The binder covered a long, mostly helical surface of its target, a WXG100 family type VII secretion target protein from Lachnospiraceae. Aliphatic and aromatic side chains ran along this surface, interspersed with polar and charged ones. The starting design was a 93-residue minibinder that met it mainly through its second and third helices.

Target sequence: MEKKISDLDYSEIAAAINGYLNSEASIKQYVLSDLGSEVETIRKNWKGDASDKYIGKLESVYNDISNTCTALENLGVGMSREASNIYQNQ

Starting binder sequence: EEDEVEELGRRALALLEEEEDEDEETDISSRRRVARSILKALAKKLLALVREIRRDDKKDPGFDLVKRILKKMASKFFKTVIAAAEAEAEEEE

Modelled complex:
């Protein structure tokens, strides 16, 4: 039957979901957007093997951050869906 | 500065490594644990890269540009994690 997510735990679940979605939004807006632009600045202003090395590392970080944002979004949606399912099955 | 970004990174990791005292097996608690693991892995990678570029700094003047970009990005990420963790702590009584 209904499980004990319903009363006291709902506020904590909502806070956790909001925390992850807010973290994703902040990372997208301030980190991911700026990183792309700054990598191009490096390409234009610094040439050579050392530049290629660190551009590669920054692009790897870019991909990791992008994957993290996708994962956080999926987790937030998944937690919201699970919470809704529990309340529907009271 | 370098010390500031590293301090932020260590604090973010400490908050993410706090006890996961969840004896309850729910899909929501599992997803929360995965989210922390993902953020922790990224924080560790960023902190390691900040340390690596500091080691390499002396050989190539272009490293100042990369170092500044990385520090700015890492600082924003670490502050985001710290702020989220502190907001959750304030709601716990």
């Amino acid at each position: 039957m209904e499980k004990k997510i319903s009363d006291l735990d709902y506020s904590e679940i909502a806070a956790a979901i909001n925390g992850y979605l807010n973290s994703e939004a902040s990372i997208k807006q301030y980190v991911l957007s700026d990183l792309g632009s700054e990598v191009e600045t490096i390409r234009k202003n610094w040439k050579g093997d050392a530049s290629d090395k660190y551009i590669g590392k920054l692009e790897s970080v870019y991909n990791d951050i992008s994957n993290t944002c996708t994962a956080l979004e999926n987790l937030g949606v998944g937690m919201s869906r699970e919470a809704s399912n529990i309340y529907q099955n009271q | 500065e370098e010390d500031e970004v590293e301090e932020l990174g260590r604090r973010a990791l400490a908050l993410l490594e706090e006890e996961e005292d969840e004896d309850e097996e729910t899909d929501i608690s599992s997803r929360r644990r995965v989210a922390r693991s993902i953020l922790k892995a990224l924080a560790k990678k960023l902190l390691a890269l900040v340390r690596e570029i500091r080691r390499d700094d002396k050989k190539d003047p272009g490293f100042d540009l990369v170092k500044r970009i990385l520090k700015k990005m890492a600082s924003k990420f670490f502050k985001t994690v710290i702020a989220a963790a502190e907001a959750e702590a304030e709601e716990e009584e």

All structures and binding effects described here came from computation, not measurement. A script chose the swaps, and each mutant was built on and compared with the current lead, the best design up to that point.

## Mutant 1

The combination p.Leu42Gln/p.Thr80Ile/p.Glu91Leu was predicted to boost binding and became the current lead. In binder helix 2, Gln42 kept leucine's packing against target Ile65 and Thr68, reached Asp64 and hydrogen-bonded to Thr68. In helix 3, Ile80 extended its contact from target Ser23 to Ser26 and Ile27, while Leu91 settled against target Ala15. The added hydrogen bond and nonpolar packing may have outweighed a lost salt bridge between binder Lys45 and target Asp64, but no swap was isolated.

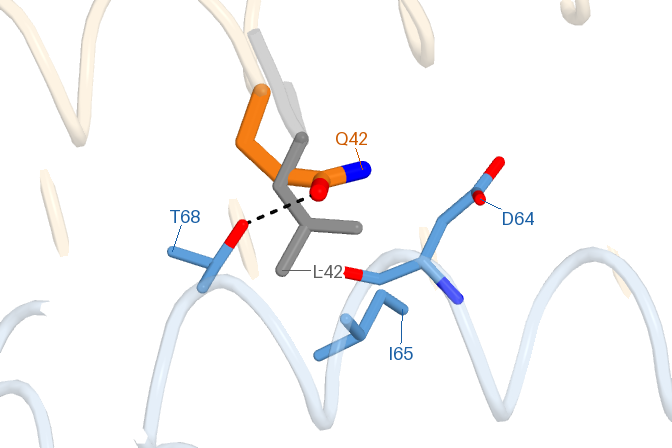
The p.Leu42Gln swap, with the old side chain in gray, the new one in orange and target Asp64, Ile65 and Thr68 in blue. Only one of the repeated predictions is pictured each time, with dashes for its possible hydrogen bonds; the discussion ignores those that don't recur across predictions.

## Mutant 2

The calculation favored p.Arg36Glu/p.Glu88Leu/p.Glu92Leu, and all three swaps were carried forward. Binder Leu88 gave up glutamate's hydrogen bond to target Tyr20 but lay against both that ring and target Ala16. Binder Glu36 formed a replacement bond to the tyrosine, and Leu92 merely grazed target Glu12. Making the end of helix 3 less acidic and more hydrophobic plausibly suited this patch.

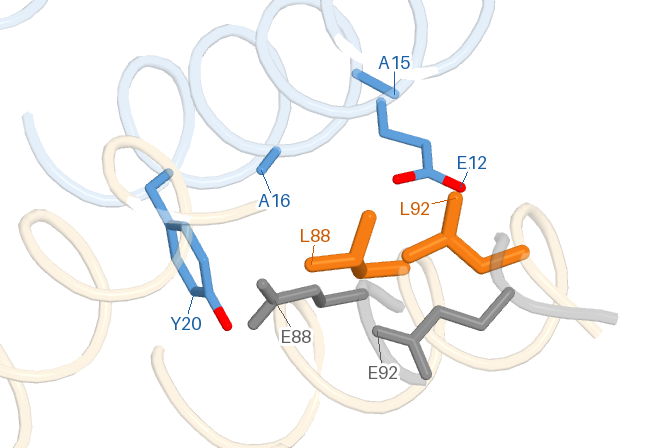
The p.Glu88Leu/p.Glu92Leu swaps beside target Glu12, Ala15, Ala16 and Tyr20.

## Mutant 3

The single swap p.Leu16Arg was expected to hurt binding greatly and was discarded. Leu16, in binder helix 1, had rested against target Tyr20, whereas arginine found no lasting partner on the target. Distant contacts also shifted, suggesting that a charge at this hydrophobic position disturbed the binder's own packing or its seating.

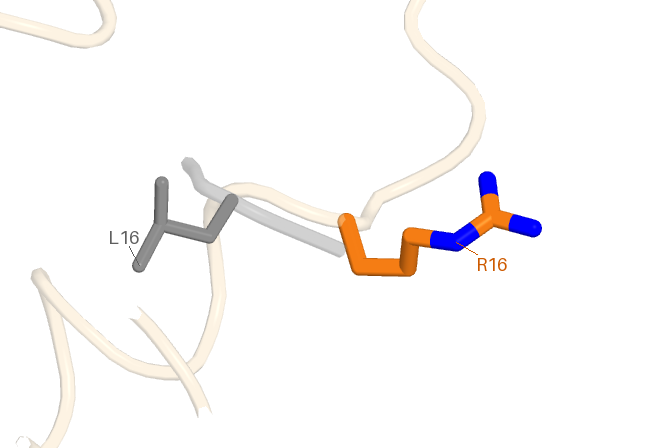
The p.Leu16Arg swap, with the old binder overlaid on the new pose and no target residue near enough to draw.

## Mutant 4

By the score, p.Arg32Phe was superior, and it became the current lead. The arginine in binder helix 2 had made no persistent target contact, but phenylalanine nestled among target Ile5, Ala16, Ile17, Tyr20 and Met79. Filling this hydrophobic pocket with a ring probably explained the gain, which came even though binder Leu16 and Ala84 lost contact with target Tyr20.

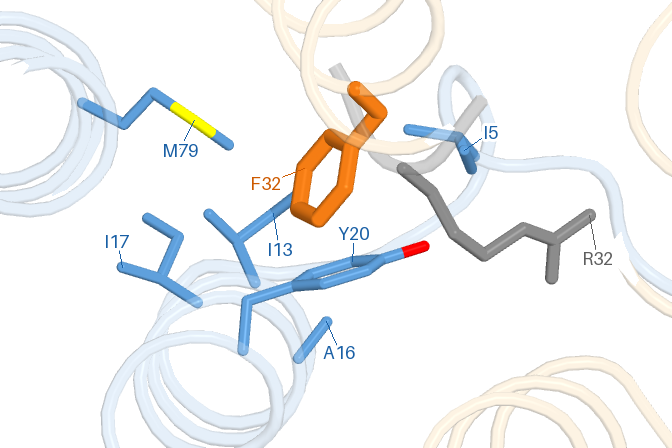
The p.Arg32Phe swap among target Ile5, Ile13, Ala16, Ile17, Tyr20 and Met79.

## Mutant 5

The pair p.Lys58Asn/p.Met73Asn was expected to help and was retained. In binder helix 3, Met73 had touched target Val31, Asp34 and Leu35. Asparagine kept only Leu35 but hydrogen-bonded to target Glu38, so a short amide may have suited this acidic stretch. Binder loop position 58 stayed at the fringe of target Tyr54, and binder Lys45 regained its salt bridge to target Asp64. The two swaps' contributions were not separated.

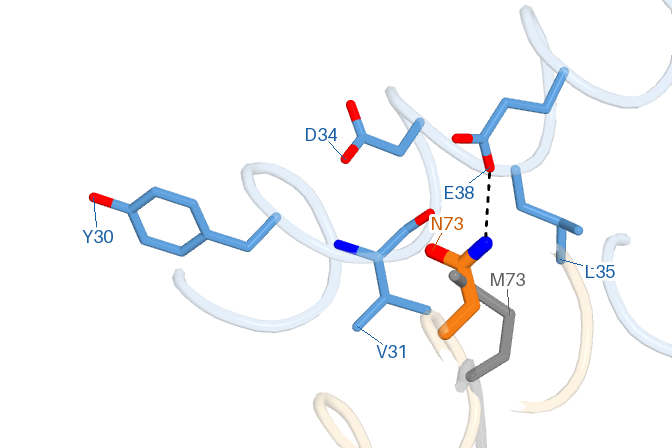
The p.Met73Asn swap near target Val31, Asp34, Leu35 and Glu38.

## Mutant 6

Predicted binding was essentially unchanged by p.Ala84Asn, so the current lead stood. Binder Ala84 had only skimmed target Ser23, while asparagine reached target Tyr20. Packing gained elsewhere was accompanied by lost hydrogen bonds to target Lys4 and Trp46, and these changes may have cancelled.

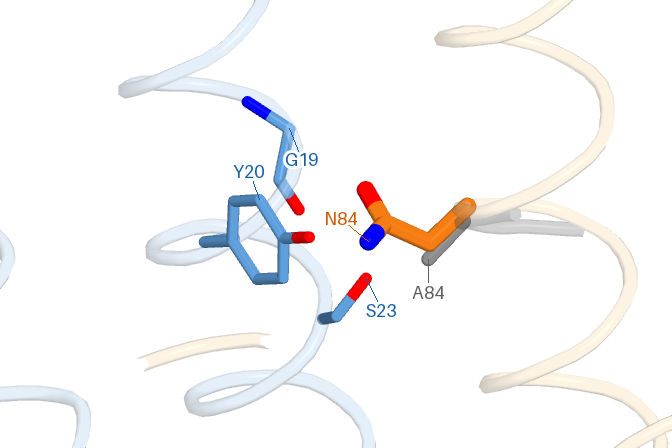
The p.Ala84Asn swap beside target Gly19, Tyr20 and Ser23.

## Mutant 7

The calculation strongly disfavored p.Ala35Gln/p.Gln42Phe/p.Leu49Val, and these helix 2 swaps were dropped. Binder Gln35 reached beyond target Tyr20 to Leu72, Leu75 and Met79, placing a larger, polar group in hydrophobic surroundings. Binder Phe42 lost the hydrogen bond to target Thr68, and Val49 no longer reached target Lys57. Any of these could have contributed, since burying an unpaired amide can cost as much as losing a contact.

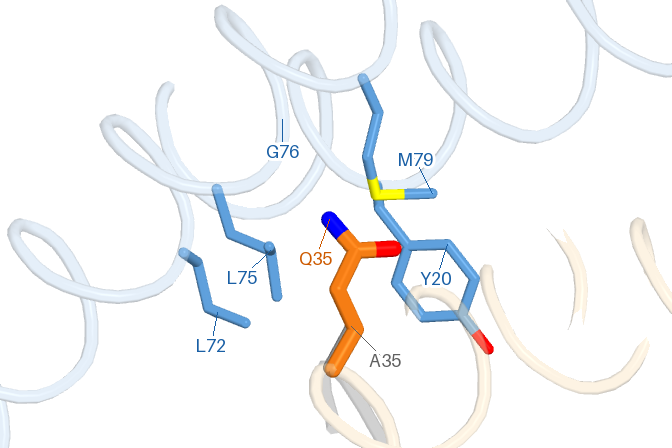
The p.Ala35Gln swap among target Tyr20, Leu72, Leu75 and Met79.

## Mutant 8

A boost in binding was predicted for p.Glu36Arg/p.Ile53Phe/p.Ala84Asn, which became the current lead. Near the end of binder helix 2, Phe53 kept isoleucine's contact with target Tyr54 and added Lys57, whose long aliphatic stem can lie against a ring. Binder position 36 reverted to arginine and still scarcely met target Tyr20, while Asn84 rested on target Gly19. Because p.Ala84Asn alone had been neutral, the new ring was a plausible but unproven source of the gain.

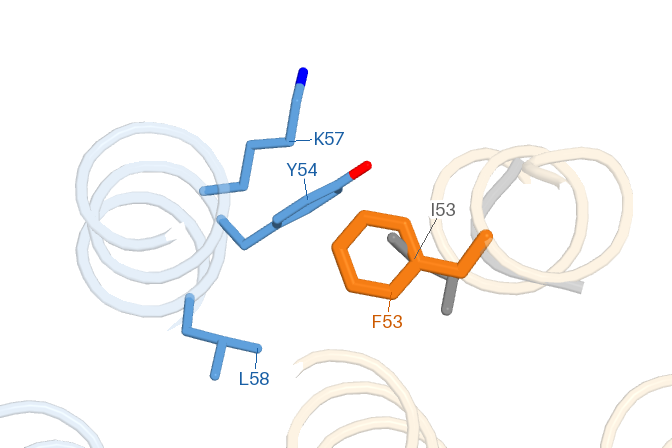
The p.Ile53Phe swap next to target Tyr54, Lys57 and Leu58.

## Mutant 9

The mutant p.Gln42His/p.Glu93His was inferior by the score and was set aside. Binder His42 retained contact with target Asp64 but lost Ile65 and Thr68, including the hydrogen bond. At the binder's tip, His93 touched target Glu2, where glutamate had only brushed neighboring residues. The rigid imidazole at position 42 may have been unable to reproduce glutamine's reach and bonding geometry.

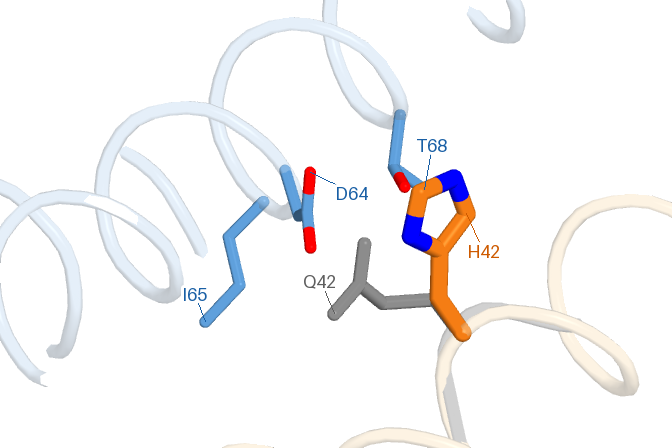
The p.Gln42His swap facing target Asp64, Ile65 and Thr68.

## Mutant 10

The pair p.Arg31Leu/p.Val66Ala was expected neither to help nor to hurt and was not kept. Binder Leu31 held on to target Met79 but lost arginine's contact with Leu75 and salt bridge to Glu82. Binder Ala66 largely withdrew from target Ile42, Trp46, Tyr54 and Leu58. These losses did not explain the neutral outcome, although gains elsewhere, such as binder Ile28 meeting target Ile86, may have compensated.

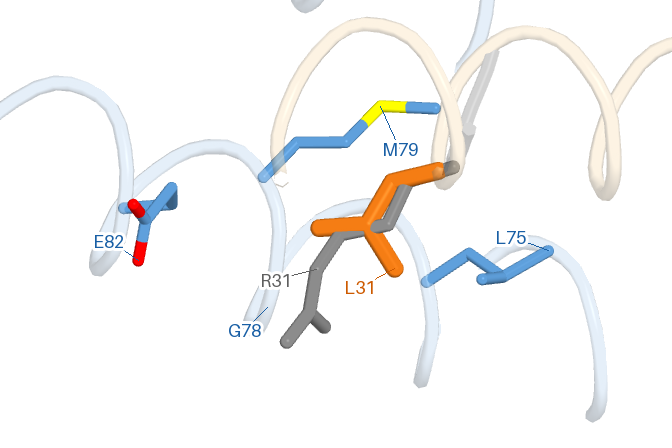
The p.Arg31Leu swap near target Leu75, Gly78, Met79 and Glu82.

## Mutant 11

By the score, p.Glu24Asp/p.Ile38Val/p.Ile69Val was about level with the current lead, which remained in place. Unlike the glutamate it replaced, binder loop residue Asp24 touched target Lys4 and hydrogen-bonded to Ser6. Binder Val38 kept target Thr68 and Ala71 but fell short of Leu72, and Val69 preserved contact with target Glu38 and Ile42. The smaller branched side chains apparently retained enough of the packing.

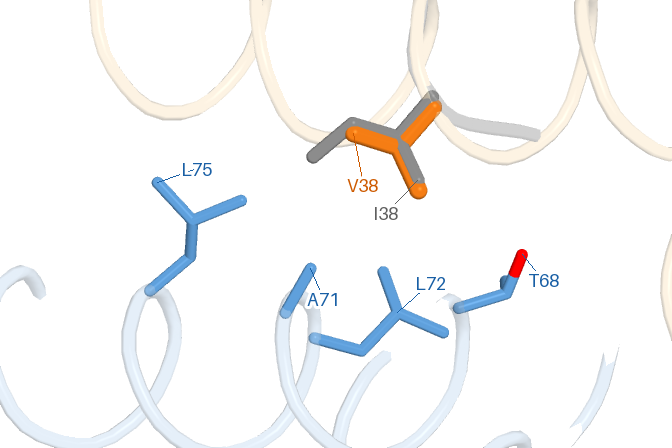
The p.Ile38Val swap beside target Thr68, Ala71, Leu72 and Leu75.

## Mutant 12

The set p.Arg31Ile/p.Ala35Val/p.Leu92Gln was predicted to diminish binding and was rejected. Binder Gln92 kept a backbone hydrogen bond with target Lys3 and added another bond to it, but surrendered leucine's packing against target Lys4, Ile5 and Leu8. Binder Ile31 lost the salt bridge to target Glu82, while Val35 extended to target Leu72, Leu75 and Met79. That bridge had been dispensable in mutant 10, so lost packing at position 92 or crowding at position 35 seemed likelier causes.

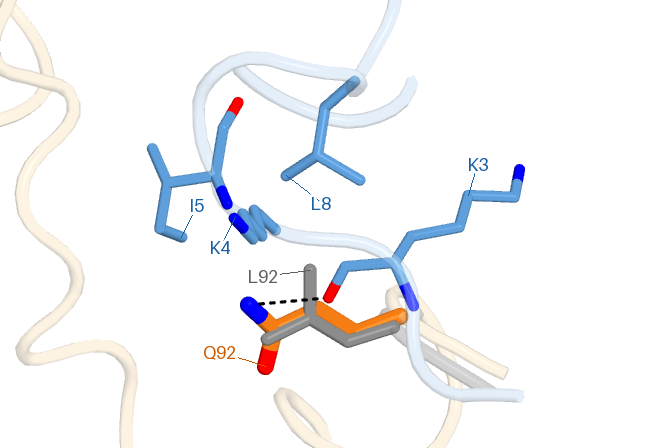
The p.Leu92Gln swap alongside target Lys3, Lys4, Ile5 and Leu8.

## Mutant 13

The calculation was indifferent to p.Arg31Tyr/p.Leu39Thr/p.Ile80Phe, and the current lead stayed. Binder Tyr31 exchanged the salt bridge for packing against target Gly78 and Glu82. Binder Phe80 stretched farther than isoleucine, to target Tyr30 and Val31, whereas Thr39 nearly lost leucine's hold on target Tyr20 and Leu72. Broader aromatic contact may have balanced the thinner packing at position 39.

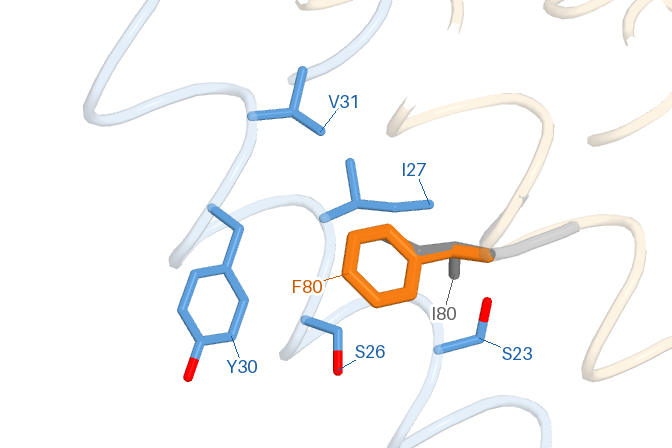
The p.Ile80Phe swap against target Ser23, Ser26, Ile27, Tyr30 and Val31.

## Mutant 14

Little change in binding was predicted for p.Asp27Tyr/p.Arg31Val/p.Leu39Trp, which was not adopted. Binder Tyr27 replaced a like-charge approach to target Glu82 with packing, but Val31 gave up the salt bridge to the same residue. Binder Trp39 kept target Tyr20 and Leu72 and spread onto Ser23, Glu24, Ile27 and Thr68. The contacts left it unclear why this larger footprint brought no advantage.

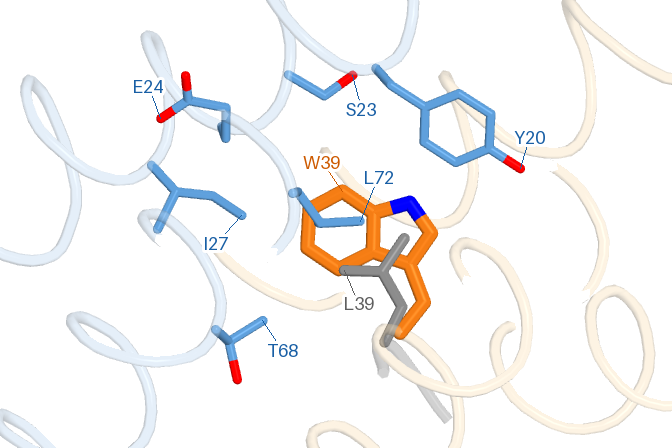
The p.Leu39Trp swap among target Tyr20, Ser23, Glu24, Ile27, Thr68 and Leu72.

## Mutant 15

The swaps p.Glu24Asp/p.Asp27Pro were neither favored nor disfavored by the calculation and were left out. Binder Asp24 again touched target Lys4 and hydrogen-bonded to Ser6. Pro27, at the start of binder helix 2, where proline is often tolerated, removed the negative charge near target Glu82. Exposure to water may have muted both changes.

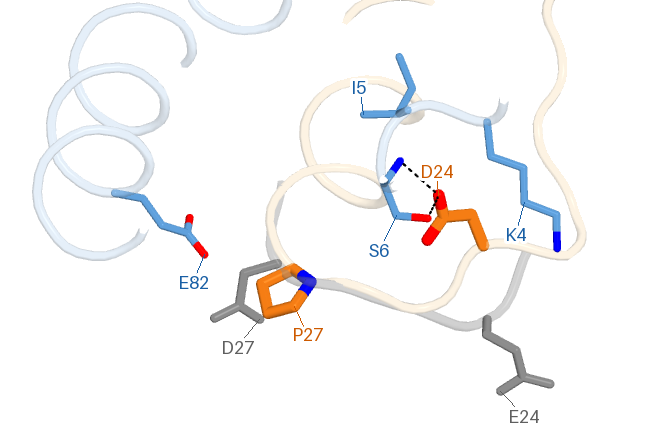
The p.Glu24Asp/p.Asp27Pro swaps with target Lys4, Ile5, Ser6 and Glu82.

## Mutant 16

The combination p.Phe32Val/p.Ala35Ile/p.Leu91Met was expected to hurt and went no further. Binder Val32 lost the ring's contacts with target Ala16 and Ile17, and Met91 lost leucine's contact with target Ala15. Binder Ile35 added target Leu72, Leu75 and Met79, as other replacements for that alanine had. A partly emptied pocket at position 32 was consistent with mutant 4, though crowding at position 35 could also have mattered.

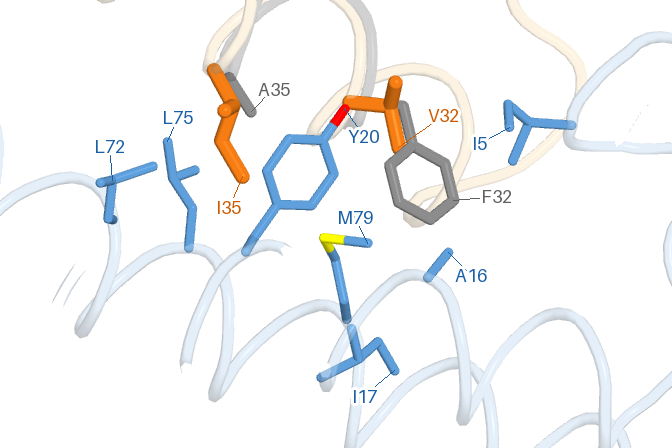
The p.Phe32Val/p.Ala35Ile swaps among target Ile5, Ala16, Ile17, Tyr20, Leu72, Leu75 and Met79.

## Mutant 17

On its own, p.Glu24Asp was comparable to the current lead by the score and was not retained. Binder Glu24 had lacked a stable partner, whereas aspartate touched target Lys4 and hydrogen-bonded to Ser6 and the backbone of Ile5 and Ser6. Such bonds from a loop may only repay the cost of displacing water and restricting motion.

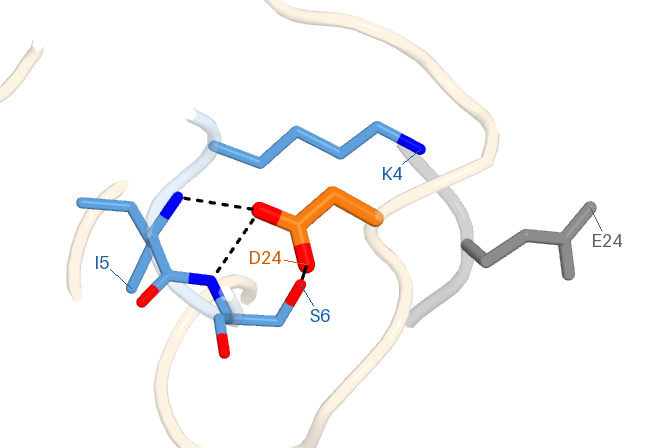
The p.Glu24Asp swap beside target Lys4, Ile5 and Ser6.

## Mutant 18

The mutant p.Gly62Ser/p.Ile69Val/p.Lys72Val was predicted to leave binding about the same, and the current lead was kept. In binder helix 3, Ser62 met target Trp46 more fully than glycine had, and Val69 still touched target Glu38 and Ile42. Binder Val72 lost lysine's salt bridge to target Glu38, suggesting that this bridge contributed little or that its loss was offset.

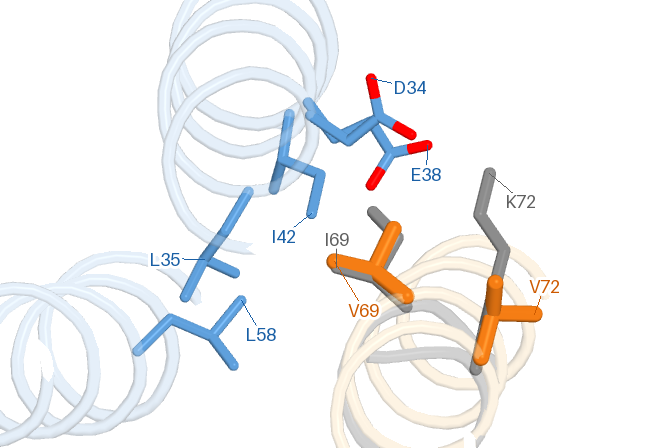
The p.Ile69Val/p.Lys72Val swaps near target Asp34, Leu35, Glu38, Ile42 and Leu58.

## The resulting design

Mutant 8 was the best design overall and was far superior to the start by the score. It carried p.Arg32Phe/p.Leu42Gln/p.Ile53Phe in helix 2, p.Lys58Asn in the following loop, and p.Met73Asn/p.Thr80Ile/p.Ala84Asn/p.Glu88Leu/p.Glu91Leu/p.Glu92Leu in helix 3.

Final binder sequence: EEDEVEELGRRALALLEEEEDEDEETDISSRFRVARSILKAQAKKLLALVREFRRDDNKDPGFDLVKRILKKNASKFFKIVIANAEALAELLE

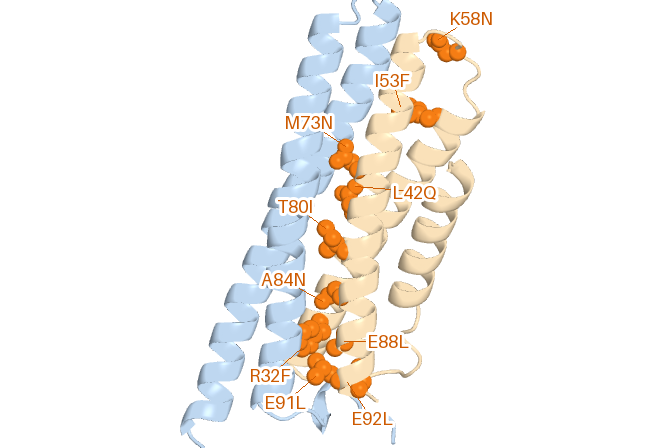
The whole final complex, with the target in pale blue, the binder in pale orange and side chains that differ from the start as orange spheres.

## What the predictions favored

The predictions favored hydrophobic anchors along two binder helices, with amides where the target offered a hydrogen-bond partner. The clearest case was binder Phe32, in the pocket around target Ala16, Ile17, Tyr20 and Met79. Combined swaps also supported binder Phe53 against target Tyr54 and Lys57, Ile80 against target Ile27, and leucines at binder positions 88, 91 and 92, the last two covering the target's N-terminal region. The favored amides, likewise tested only in combinations, were binder Gln42 facing target Thr68 and Asn73 facing target Glu38.

Binder Ile38, Leu39, Val66 and Ile69 supplied further nonpolar packing but tolerated replacement in the combinations tried. The salt bridges from binder Arg31 and Lys72 appeared dispensable, and extra hydrogen bonds from loop position 24 brought no predicted gain.

The predictions argued most directly against arginine in place of binder Leu16. They also disfavored every mutant that enlarged binder Ala35, replaced Gln42 with a ring, shrank Phe32 or made Leu92 polar, although none of those swaps was tested alone. On this surface, predicted binding appeared to depend more on matching each side chain's size and polarity to its site than on adding contacts.